Reading the interface between a minibinder and a phage protein

A leucine near the end of our target, a bacteriophage protein, stands out from its helix, and four side chains of an 88-residue minibinder gather around it.

Here is the target: MISLSFFGGKYMDKTIKLRLRMKNGVVKTFMTDFVPFSKRQEYIRKEAELEERKDEEGNPIIPTQNDYSELQAEFVAGLFDDKEVTGKTILNGIDTLESDQIMEIIRYRVLGFSKEEEEAAKKALAEELLLGENSTI

And here is the starting binder: SERKRKAEELKEKREALIEELLEEKDTKYEEYGLSPEEIDEFVEELKAVKGLKELVEFVEGMPNVPELFEFMKKYAKLSMEIHKYESQ

Every structure we discuss is generated by a model, and every effect on binding is predicted from those structures, not measured.

That leucine is target L129. Binder helices 4 and 5 surround it and its neighbour L125, while binder helix 2 meets a second patch around target Y68. We compare each variant with the best design so far, which we call the template.

Variant 1. We begin in binder helix 4 with L52→K and V59→Q, and the pair ranks far worse. In the template, L52 rests against target G132 and E133, and V59 against target L125. With both made polar, the model finds no reliable placement for the binder. Losing hydrophobic cover is a plausible cause, but we cannot separate the two substitutions.

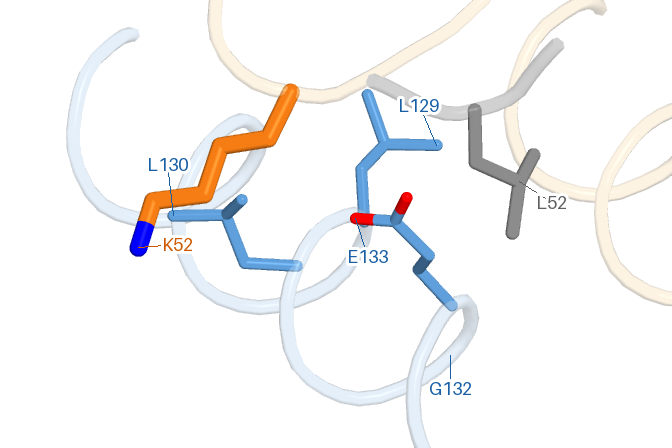
L52→K, laid onto the template's pose near target L129, L130, G132 and E133, with the old side chain gray, the new one orange and target residues blue. The close-ups each come from a single predicted structure, whose polar contacts are dashed; a bond that most other predictions lack is treated as absent in the text.

Variant 2. In helix 2, E30→R leaves the ranking about where it was. The glutamate hydrogen-bonds to the backbone of target Q65 and touches Q65 and Y68. Arginine keeps Y68 and bonds to the backbone of target P63 instead, which looks like an even trade. The template stays.

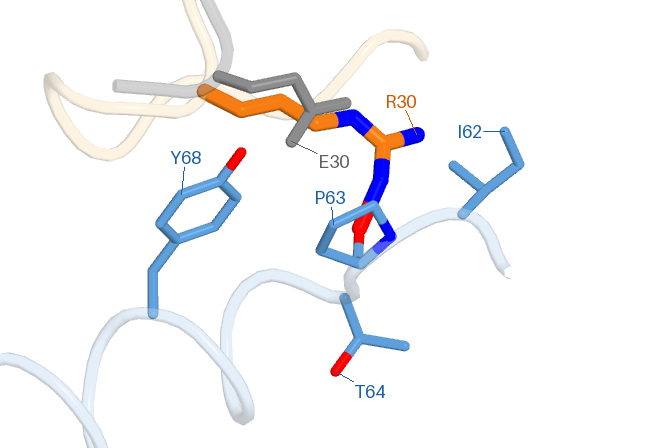
E30→R, with the old binder laid onto the new pose, beside target I62, P63, T64 and Y68.

Variant 3. Combining L55→W in helix 4 with K84→T in helix 5 makes the design much less likely to bind, by the model. L55 normally meets target L129, and K84 the target's last residue, I137. The variant has no dependable pose. Tryptophan may be too bulky beside L129, though the threonine could also contribute.

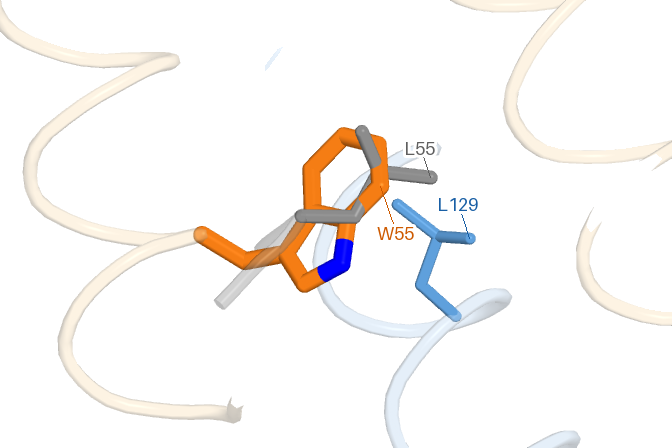
L55→W, laid onto the template's pose, with target L129.

Variant 4. Next comes K77→I in helix 5, which ranks far worse. This lysine has no lasting contact with the target, yet replacing it leaves the binder's placement uncertain. The contacts do not explain this result.

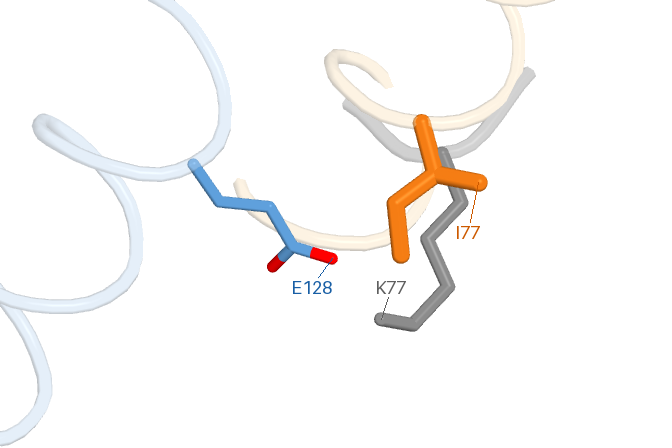
K77→I, laid onto the template's pose, with target E128.

Variant 5. With A76→D, also in helix 5, the ranking falls sharply. The alanine tucks against target L125 and L129, and the aspartate version yields no convincing complex. Burying a charge between two leucines probably strips away its water and offers nothing in return.

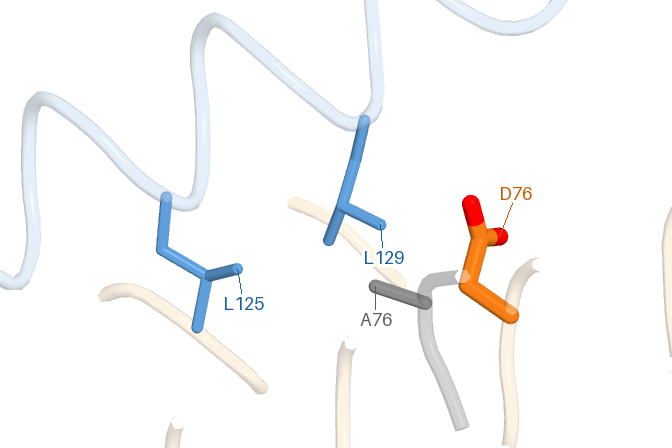
A76→D beside target L125 and L129.

Variant 6. Back in helix 2, E30→L ranks better. We give up the hydrogen bond to the backbone of target Q65, but leucine lies against T64 as well as Q65 and Y68. A broader nonpolar contact apparently more than repays the lost bond. This becomes our template.

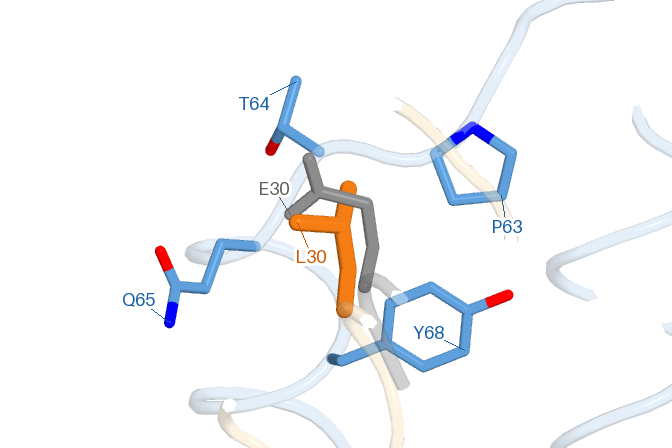
E30→L among target P63, T64, Q65 and Y68.

Variant 7. Now take L30→F together with V59→I: the design ranks far worse. Phenylalanine keeps only target Y68, letting go of T64 and Q65, while isoleucine still touches target L125. Binder E31 and E60 also lose their backbone hydrogen bonds to target Q72 and K122, respectively, and E60 leaves target A126. Extra bulk may be shifting the binder at both patches, and either substitution could be responsible.

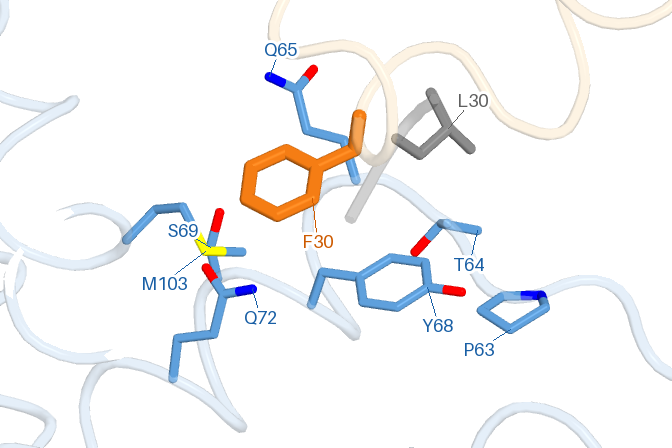
L30→F with nearby target residues, including T64, Q65, Y68 and Q72.

Variant 8. The pair E31→D and L52→V ranks level with the template, so we do not keep it. In helix 2, aspartate adds a contact with target E47 but, like glutamate, holds a negative charge close to E47 and E51. Valine trades target G132 for L129 and keeps E133, while helix 5 gains some contacts and loses others. The changes seem to balance.

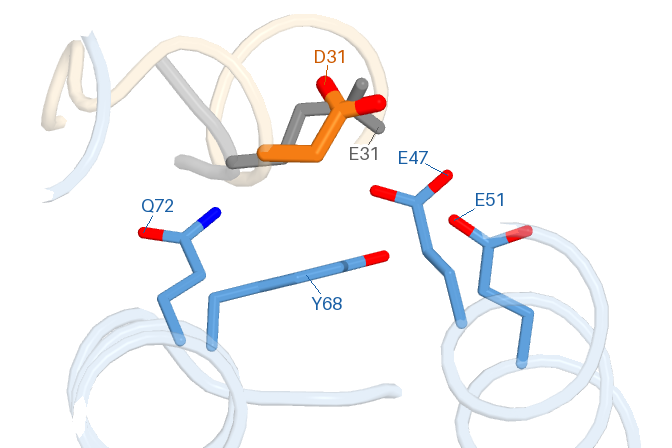
E31→D near target E47, E51, Y68 and Q72.

Variant 9. Two substitutions in helix 5, K73→I and A76→I, leave the design far less likely to bind, by the model. Binder K73 only grazes target L125, whereas A76 sits directly against L125 and L129. No trustworthy pose emerges. We might suspect crowding at position 76, but this pair does not isolate it.

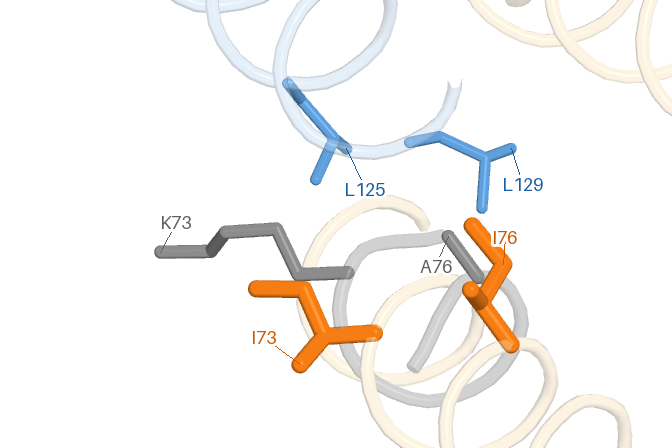
A76→I and K73→I with target L125 and L129.

Variant 10. In helix 4, E60→M makes little difference to the ranking. The backbone hydrogen bond to target K122 survives, as does the contact with A126. Methionine also leans on K122, with no evident benefit, so the template keeps E60.

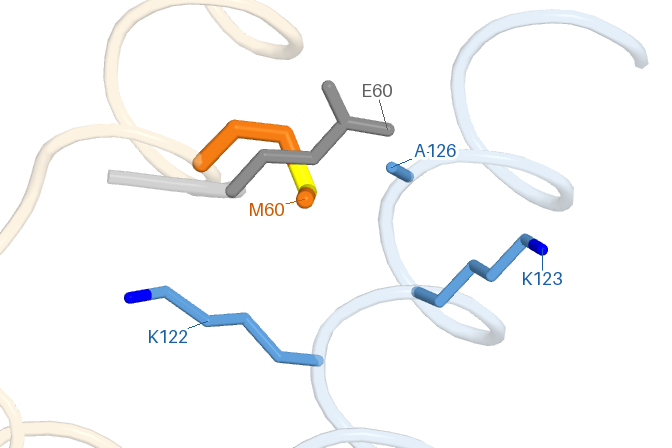
E60→M alongside target K122, K123 and A126.

Variant 11. The design ranks worse with P66→Q in helix 5. Proline sits against target R107, whereas glutamine only brushes R107 and E118. At the other patch, binder L30 slips away from target T64 and Q65. The compact, rigid proline ring may help set the angle of the whole binder.

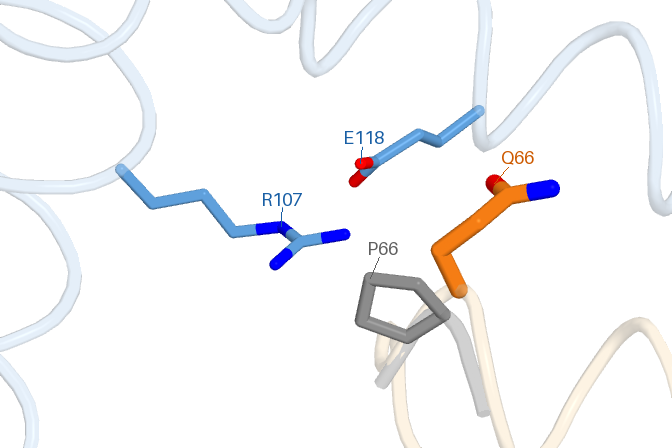
P66→Q near target R107 and E118.

Variant 12. We return to position 76 with A76→M, which ranks far worse. Where alanine fits against target L125 and L129, methionine leaves the model without a credible pose. Since both a charged and a hydrophobic replacement fare badly on their own, limited room is the likeliest shared explanation.

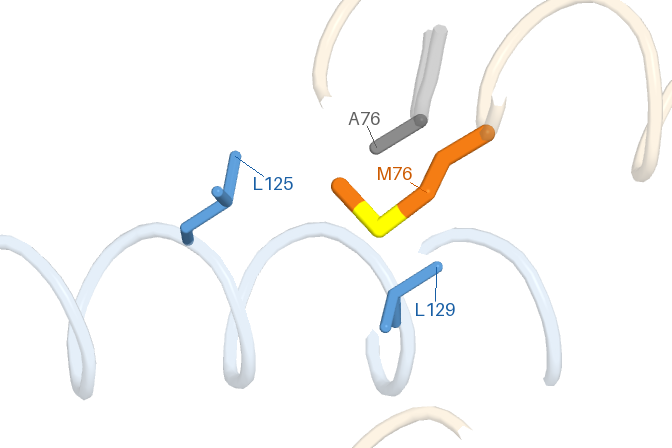
A76→M beside target L125 and L129.

Variant 13. V56→A, in helix 4, makes the design more likely to bind, by the model. Alanine keeps all of valine's partners, target A126, L129 and L130. In addition, binder L52 now reaches L129 and binder K53 reaches L130, suggesting that the smaller side chain lets the helices settle closer. We carry A56 forward with L30.

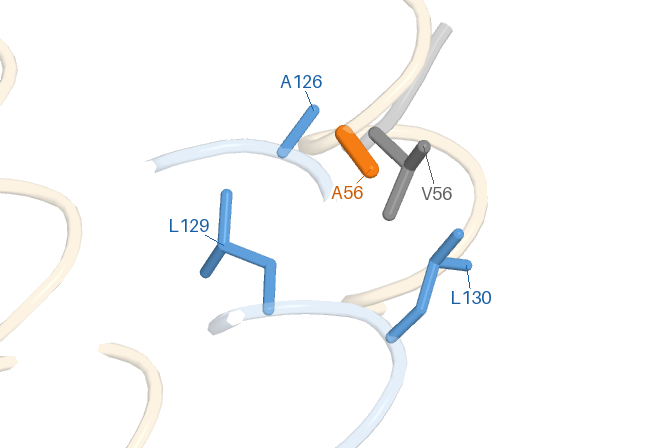
V56→A facing target A126, L129 and L130.

Variant 14. In the loop after helix 4, M62→R ranks far worse. The backbone hydrogen bond to target K122 remains. What changes is binder E31, which moves away from target E47 and loses both its contact with Y68 and its backbone bond to Q72. The local contacts do not tell us why the other patch shifts.

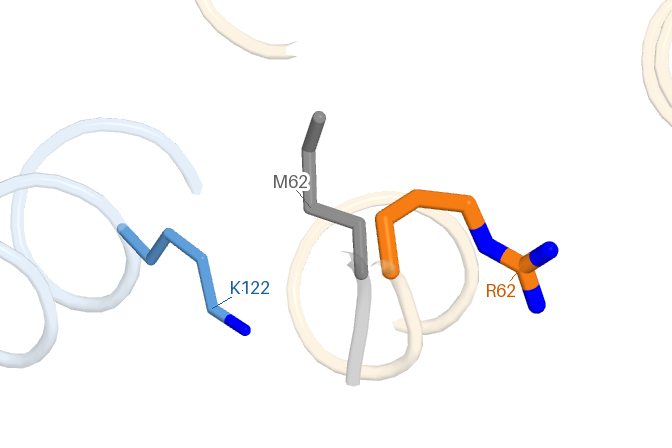
M62→R next to target K122.

Variant 15. With L52→F, the ranking is essentially unchanged. Phenylalanine keeps target L129 and exchanges G132 and E133 for S135, T136 and I137, with a backbone hydrogen bond to S135. Neighbouring binder residues also pick up I137, while binder H83 loses its bond to G132. The target's tail may be too flexible for these extra contacts to count, and the template stays.

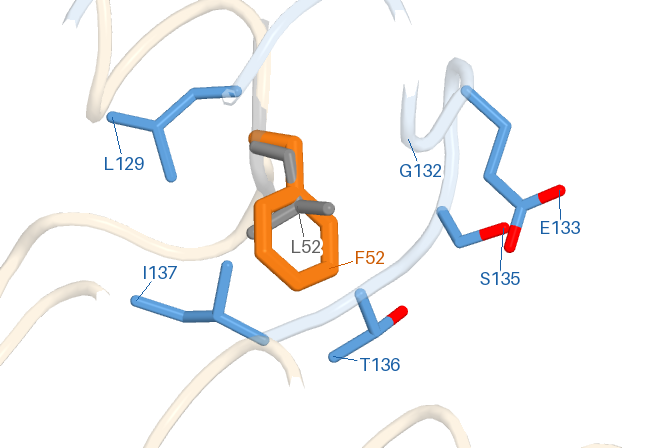
L52→F with target L129, G132, E133, S135, T136 and I137.

Variant 16. Together, E31→K and L52→T rank better. Where glutamate faced like charges, lysine forms salt bridges with target E47 and E51, keeping the Y68 contact and the backbone bond to Q72. Threonine only skims target L129 and L130, giving up leucine's contacts with G132 and E133, and binder H83 loses its bond to G132. The charge reversal is the natural explanation, although no variant tests it alone. We keep both substitutions.

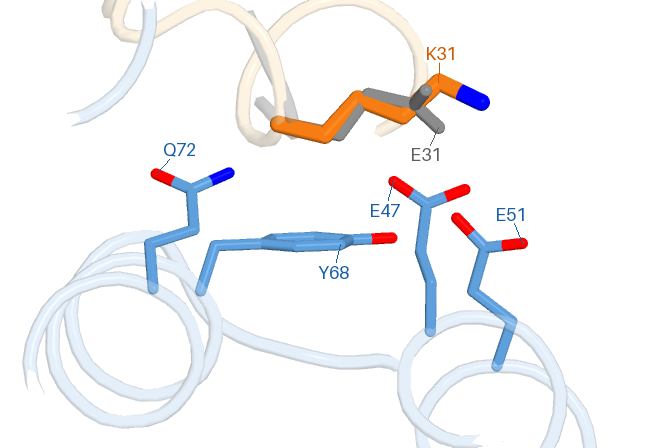
E31→K near target E47, E51, Y68 and Q72.

The best design overall therefore carries E30→L, E31→K, L52→T and V56→A. It ranks far better than the start, and its interface is predicted with confidence.

Here is its sequence: SERKRKAEELKEKREALIEELLEEKDTKYLKYGLSPEEIDEFVEELKAVKGTKELAEFVEGMPNVPELFEFMKKYAKLSMEIHKYESQ

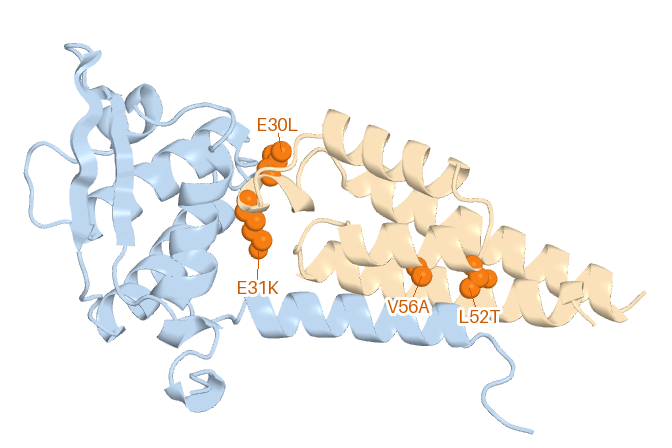
The whole final complex, with the target pale blue, the binder pale orange and the side chains that differ from the start as orange spheres.

So what does this target want from a binder? Along the target helix bearing L125 and L129, the predictions favor a close hydrophobic fit: small alanines at binder positions 56 and 76, framed by L55, V59, F69 and M80. Nearby, the backbones of binder E60 and M62 hold target K122, binder N64 hydrogen-bonds to target E119 and K122, and proline at 66 rests on target R107. At the second patch, they favor leucine at binder position 30, against target T64, Q65 and Y68, and probably a positive side chain at 31, facing target E47 and E51.

The predictions argue against charge or bulk at binder position 76, and against M62→R, P66→Q and K77→I. Substitutions at 55 and 59, and phenylalanine at 30, deserve caution, though we see them only in pairs. Position 52 appears to accept several side chains, and extra contact with the target's tail brings no predicted gain.